Substitutions in a minibinder against a LuxR family transcriptional regulator from Nocardiaceae

Target sequence: MTTTTRRRPDQDGSATVRTDGHTDSTTYQRPSLTVREIEVLISWFRCDSKPAVAASMFLSLGTVNTHLTRIRQKYAAVGRPAPTKASLVARALQDGLIDIDEL

Starting binder sequence: SELEKIMLEAIEEFENKTGGKVELEIIALKPEKNVYLPEFNGKSLAFAFNLKKKKVKIYSDDDGEEVSIEGKTPEELKEMIKYYFKKYFLQ

Predicted structure:
Amino acid sequence: MTTTTRRRPDQDGSATVRTDGHTDSTTYQRPSLTVREIEVLISWFRCDSKPAVAASMFLSLGTVNTHLTRIRQKYAAVGRPAPTKASLVARALQDGLIDIDEL
Amino acid sequence: SELEKIMLEAIEEFENKTGGKVELEIIALKPEKNVYLPEFNGKSLAFAFNLKKKKVKIYSDDDGEEVSIEGKTPEELKEMIKYYFKKYFLQ
Repeated sequence: MTTTTRRRPDQDGSATVRTDGHTDSTTYQRPSLTVREIEVLISWFRCDSKPAVAASMFLSLGTVNTHLTRIRQKYAAVGRPAPTKASLVARALQDGLIDIDEL
Repeated sequence: SELEKIMLEAIEEFENKTGGKVELEIIALKPEKNVYLPEFNGKSLAFAFNLKKKKVKIYSDDDGEEVSIEGKTPEELKEMIKYYFKKYFLQ
């Protein structure tokens, strides 16, 4: 069971932190990632760099980048854009693609 | 939770110093709220806390690193979080 709380800007100019408290058990539309895309993604979360992913998976750097681009496109297509490594990690954990203990 | 309070305090202090706004997404993975995704001016960080292993993975736009949180007080955790805000949000 995964919940997400979002902080929104306060429109009256206060620096107050807000959470979106009604979405604790939200069902998310999941992108249709291939097995290979998931493998590249998880390897990237565990590695310090894309060249390290390429080496560990016996892929070219260009192939790694192509997979990551497709993953980002698929997340954007379901309304959950994830343009950074940080946001991709968050989406993958949220979707259960990787457990926090596996990071 | 304690982590949530620490994160919100770090955010508030950063906002006070910068005059900006941090958007925060919190993801609760069973059994706890242990993933925090603050965003500032289009830059993202993710803090993935593993309290069982007493560590945190910190991810930015293209980087990641791991830090032990064993033995850290709430104030030390808050200062660690603020360090990463300064490092990645103020570039």

All structures and outcomes below are computed predictions, and none has been measured in an experiment.

1. With aspartate in place of Glu25 (strand 1), methionine in place of Ala48 (strand 3) and asparagine in place of loop residue Asp63, the binder is predicted to bind much worse than the starting design, which remains the incumbent, or best so far. Glu25 forms salt bridges with the target's Arg6 and Arg91, whereas the shorter aspartate reaches only Arg6. Met48 extends from target Ile100 to Val89 and Leu103, and position 63 stays peripheral. Lost reach or crowding could be responsible.

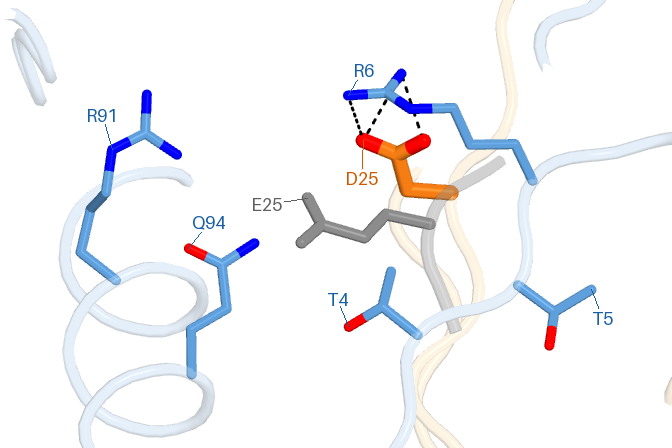
Aspartate in place of Glu25 near target Arg6 and Arg91, with the old side chain gray, the new one orange and target residues blue. Each close-up shows one of several predicted models, with close polar atoms joined by dashes; some don't hold up in repeat predictions, and the text doesn't count them.

2. Proline in place of Ser60, in the loop after strand 4, is computed to be strongly unfavorable. Serine makes a backbone hydrogen bond with target Ala86, which disappears along with the binder's contacts to target Phe45, Ile100 and Asp101. Proline lacks an amide hydrogen and restricts the backbone, so it probably cannot hold the required loop geometry.

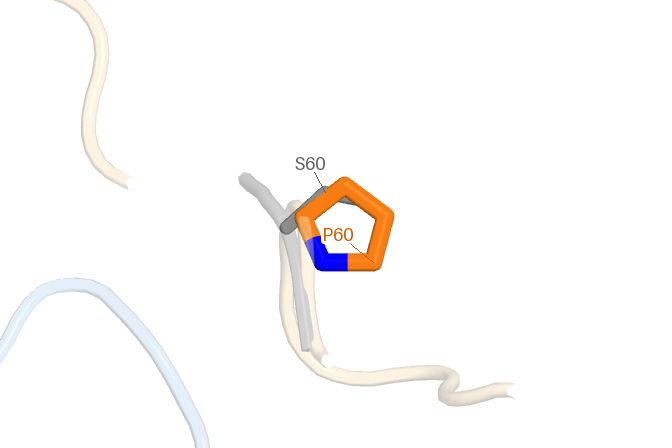
Proline in place of Ser60, with the old binder laid onto the new pose and no target residue close enough to draw.

3. Lysine in place of Ala28 and glycine in place of Lys30, both in strand 1, together with asparagine in place of loop residue Asp61, are predicted to be neutral. Position 28 keeps its backbone hydrogen bond to target Thr3, and Asn61 engages target Thr84 and Lys85 as aspartate does. Contacts with target Met1 and Leu93 lapse at no evident net cost. The incumbent stays.

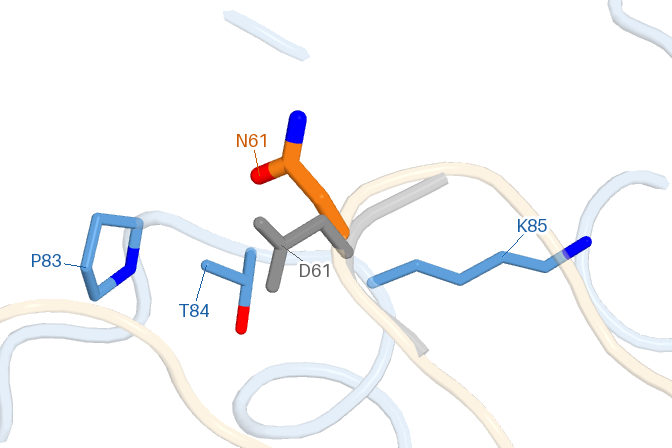
Asparagine in place of Asp61, beside target Pro83, Thr84 and Lys85.

4. A variant with leucine in place of Ala28, methionine in place of Ser60 and arginine in place of Gly64 (strand 5) is predicted to bind worse. Leu28 adds packing against target Thr3, and Arg64 gains target Arg46 and a salt bridge to target Asp48. However, binder positions 60 and 61 lose their backbone bonds to target Ala86 and Lys85, which may outweigh those gains.

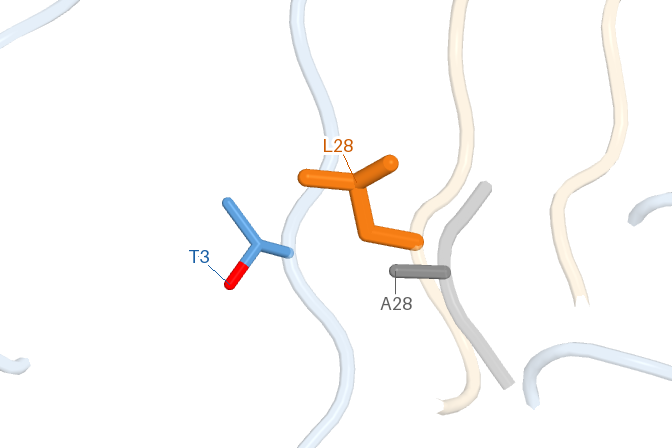
Leucine in place of Ala28, next to target Thr3.

5. Combining leucine in place of Val22 (a loop), serine in place of Phe49 (strand 3) and tryptophan in place of Tyr59 (strand 4) is computed to make little difference. Positions 22 and 49 have little or no contact. Tyrosine hydrogen-bonds to the backbone of target Phe45 and nestles against Phe45, Lys85, Ala86 and Val89; tryptophan keeps the bond but rests on Val89 and Leu103. The binder's 60–61 loop loses its backbone bonds, perhaps offset by a new salt bridge from its Lys53 to target Asp101. Nothing is carried forward.

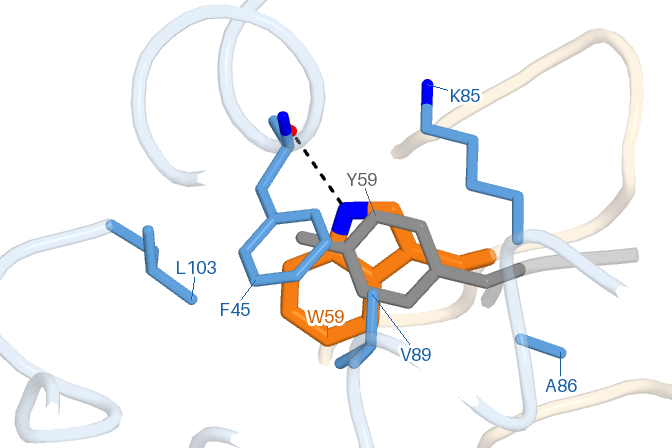
Tryptophan in place of Tyr59, among target Phe45, Lys85, Ala86, Val89 and Leu103.

6. Threonine in place of Ser44, in strand 3, is predicted to be neutral and is not retained. The side chain trades contact with target Thr84 for Ala86, suggesting that this site has room for an extra methyl group but gains nothing from it.

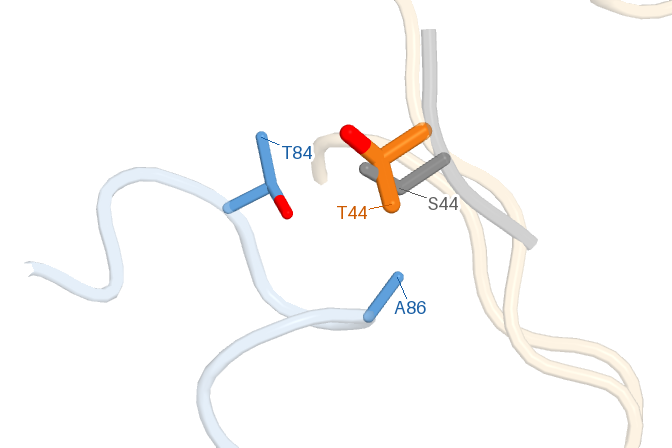
Threonine in place of Ser44, near target Thr84 and Ala86.

7. Glutamate in place of Lys57, in strand 4, is predicted to be strongly deleterious. Lysine lies against Leu103, the target's last residue, whereas the variant has no reliably modelled binding position. The target ends in an acidic stretch that includes Asp101 and Glu102, so repulsion of the new negative charge is a plausible cause.

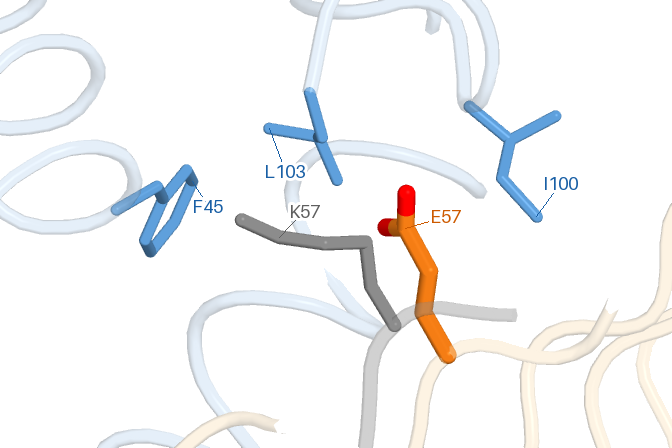
Glutamate in place of Lys57, with target Phe45, Ile100 and Leu103.

8. With glycine in place of Glu23 and arginine in place of Leu24, both in strand 1, and glycine in place of loop residue Asp62, the design is predicted to bind far worse. The binder shifts, position 24 loses its backbone pairing with target Arg7, and binder Glu25 lets go of target Thr4 and Arg6. Gly62 does gain a hydrogen bond to target Lys85. A flexible glycine and a positive charge may both suit a strand poorly when its partner is rich in arginine.

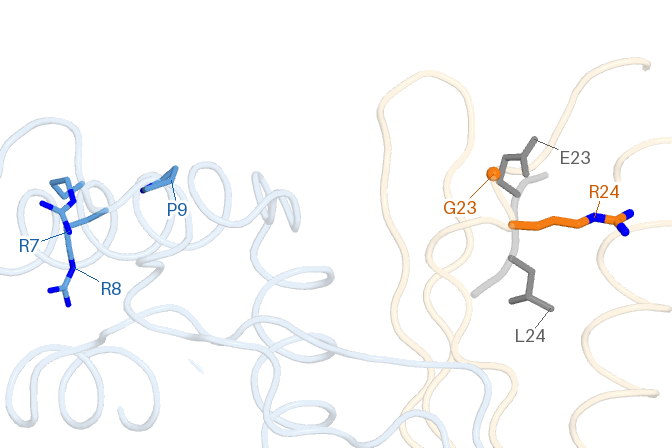
Arginine in place of Leu24 and glycine in place of Glu23, near target Arg7, Arg8 and Pro9.

9. Methionine in place of Lys53, in the loop between strands 3 and 4, is computed to have no appreciable effect. Both side chains only graze target Asp101, so the charge here seems dispensable. The incumbent is unchanged.

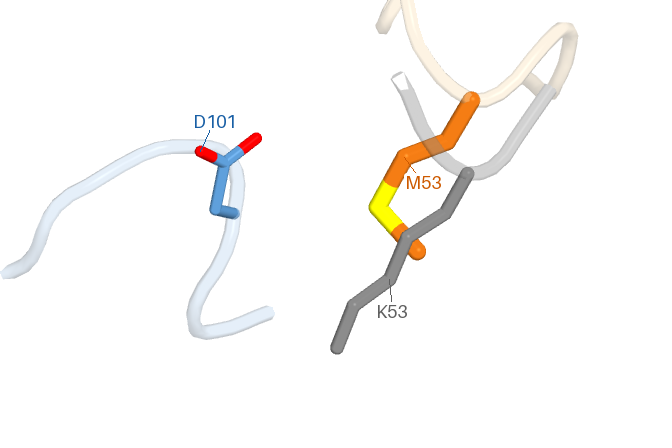
Methionine in place of Lys53, near target Asp101.

10. Arginine in place of Lys21 and alanine in place of Val22, in the loop before strand 1, along with arginine in place of Ala48, are computed to be highly unfavorable. No dependable complex emerges. The two loop residues originally have little contact, while Ala48 rests on target Ile100. A long, charged side chain in that hydrophobic patch is the likeliest problem, although this variant does not isolate it.

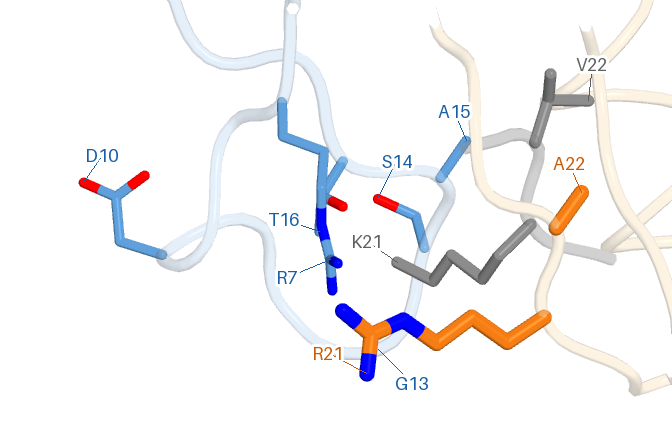
Arginine in place of Lys21 and alanine in place of Val22, with target Arg7, Asp10 and Gly13 to Thr16.

11. A variant carrying asparagine in place of Lys21, glutamine in place of Glu25 and tyrosine in place of Leu29 (strand 1) is predicted to bind much worse. Uncharged Gln25 cannot keep the salt bridges to target Arg6 and Arg91. Leu29 touches target Thr2, Leu93 and Ile100, but the bulkier tyrosine holds only Leu93, adding a hydrogen bond to its backbone. The binder moves and its strand 1 loses pairing with target Thr3 and Thr5, possibly through either change.

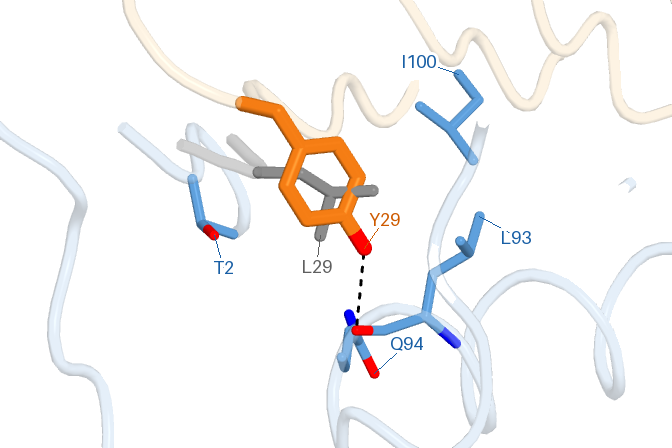
Tyrosine in place of Leu29, with target Thr2, Leu93, Gln94 and Ile100.

12. Tryptophan in place of Tyr59, this time alone, is predicted to be strongly deleterious. The hydrogen bond to target Phe45 survives, but the ring no longer rests against Phe45 or Ala86, and the adjoining binder loop loses its bond to Ala86 and its contact with target Thr84. The larger ring may displace that loop. Variant 5 suffers similar losses yet is neutral, so its other substitutions apparently compensate in a way the contacts do not fully explain.

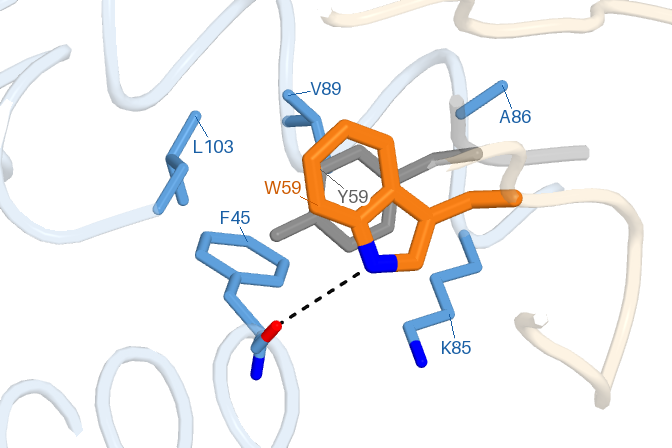
Tryptophan alone in place of Tyr59, among target Phe45, Lys85, Ala86, Val89 and Leu103.

13. Proline in place of Ala48 is predicted to be beneficial, and this variant becomes the incumbent. The ring keeps target Ile100 and adds Leu103. Elsewhere on the binder, Leu37 gains target Ala90, Asn50 gains Ile100, and Lys57 hydrogen-bonds to the backbone of target Phe45. Proline seems to fill this hydrophobic patch compactly, without the length of the methionine and arginine tried earlier.

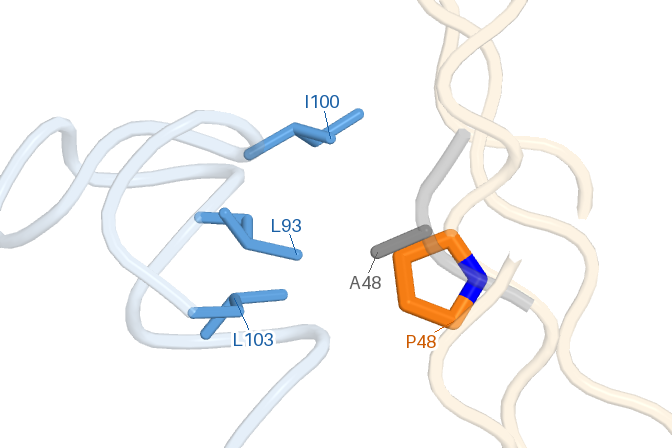
Proline in place of Ala48, facing target Leu93, Ile100 and Leu103.

14. Alanine in place of Leu24, arginine in place of loop residue Gly42 and proline in place of Ser44 are together computed to be very unfavorable. The binder shifts, and position 24 loses both packing and backbone pairing with target Arg7. Pro44 cannot supply the hydrogen bond that serine makes to target Thr84 in the incumbent, and Arg42 finds no lasting partner. Either loss could unsettle the complex.

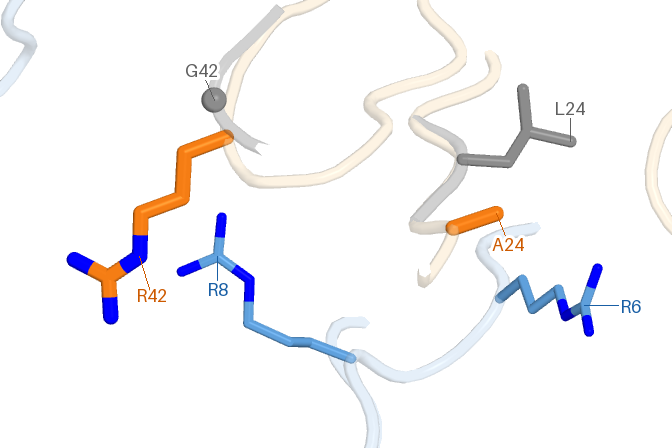
Alanine in place of Leu24 and arginine in place of Gly42, with the old binder laid onto the new pose, near target Arg6 and Arg8.

15. With arginine in place of Ala28, serine in place of Lys30 and asparagine in place of Asp61, the design is predicted to bind better, and all three substitutions enter the incumbent. Arg28 keeps the backbone bond to target Thr3 and adds a hydrogen bond to Thr5. Ser30 gives up a marginal contact with target Met1, while Asn61 preserves the contacts with Thr84 and Lys85. The new bond is a possible explanation, since the similar but neutral variant 3 lacks it, but that variant also differs at positions 30 and 48.

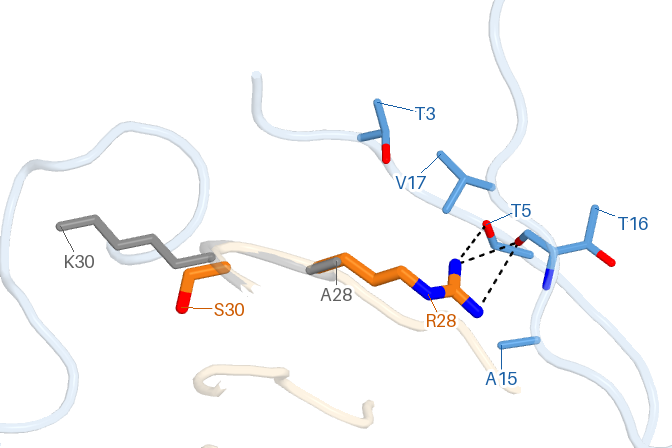
Arginine in place of Ala28 and serine in place of Lys30, with target Thr3, Thr5 and Ala15 to Val17.

16. Lysine in place of Glu25, phenylalanine in place of Leu37 (strand 2) and isoleucine in place of Leu45 (strand 3) are predicted to be severely deleterious. Lys25 leaves target Arg6 and Arg91 for Asp12, and the binder shifts so that strand 1 pairs with target Ala15 and Val17. Phe37 keeps target Ala86 and Ser87 but loses Ala90, while position 45 remains marginal. The charge reversal plausibly drives the rearrangement.

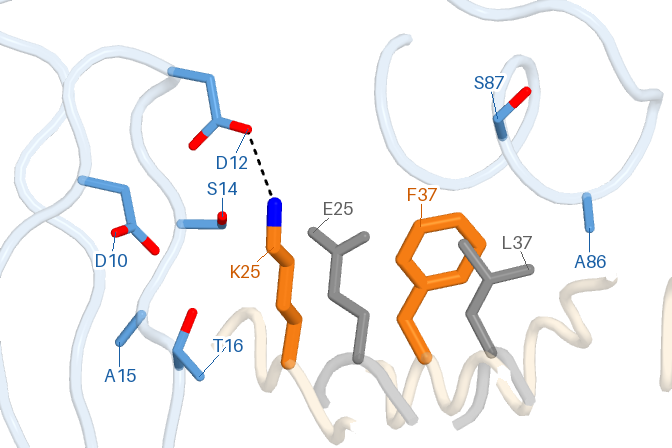
Lysine in place of Glu25 and phenylalanine in place of Leu37, with target Asp12, Ser14, Ala15, Ala86 and Ser87.

17. A variant with alanine in place of Pro48, phenylalanine in place of Tyr59 and glycine in place of Ser60 is predicted to bind worse. Ala48 loses target Leu103, and Phe59, lacking the hydroxyl, loses the hydrogen bond to target Phe45. Gly60 retains the backbone bond to target Ala86. Undoing the favorable proline probably contributes, and the missing hydroxyl may add to the cost.

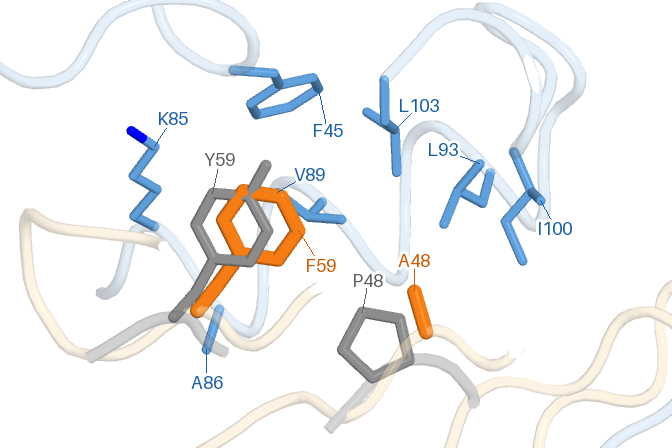
Phenylalanine in place of Tyr59 and alanine in place of Pro48, with target Phe45, Val89, Ile100 and Leu103.

The best design overall is variant 15, which carries Arg28, Ser30, Pro48 and Asn61. It is predicted to bind better than the starting design, with a confidently modelled interface.

Final binder sequence: SELEKIMLEAIEEFENKTGGKVELEIIRLSPEKNVYLPEFNGKSLAFPFNLKKKKVKIYSNDDGEEVSIEGKTPEELKEMIKYYFKKYFLQ

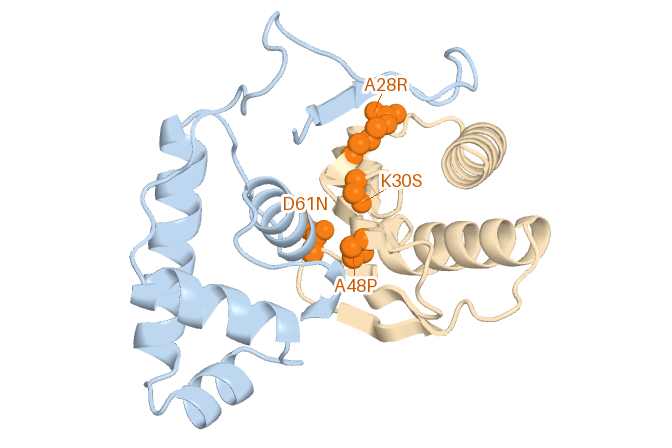
The final complex, with the target pale blue, the binder pale orange and the side chains that differ from the start as orange spheres.

For this target, the predictions favor a binder strand that pairs through positions 24, 26 and 28 with target Arg7, Thr5 and Thr3. Along it they favor leucine at 24, a glutamate at 25 long enough to reach target Arg6 and Arg91, and possibly arginine at 28. Binder Ile27, Leu29, Val35 and Leu37 provide aliphatic cover for the target helix from Ala86 to Gln94, and a compact proline at 48 suits target Ile100 and Leu103.

The favored designs also keep tyrosine at 59, bonded to the backbone of target Phe45, and lysine at 57 near the target's acidic end. Serine or threonine at 44 and an undistorted 60–61 loop hold target Thr84 to Ala86. The clearest things to avoid, each unfavorable on its own, are proline at 60, glutamate at 57 and tryptophan at 59. Combined variants also argue, less directly, against long side chains at 48 and against shortening, neutralizing or reversing the charge of Glu25.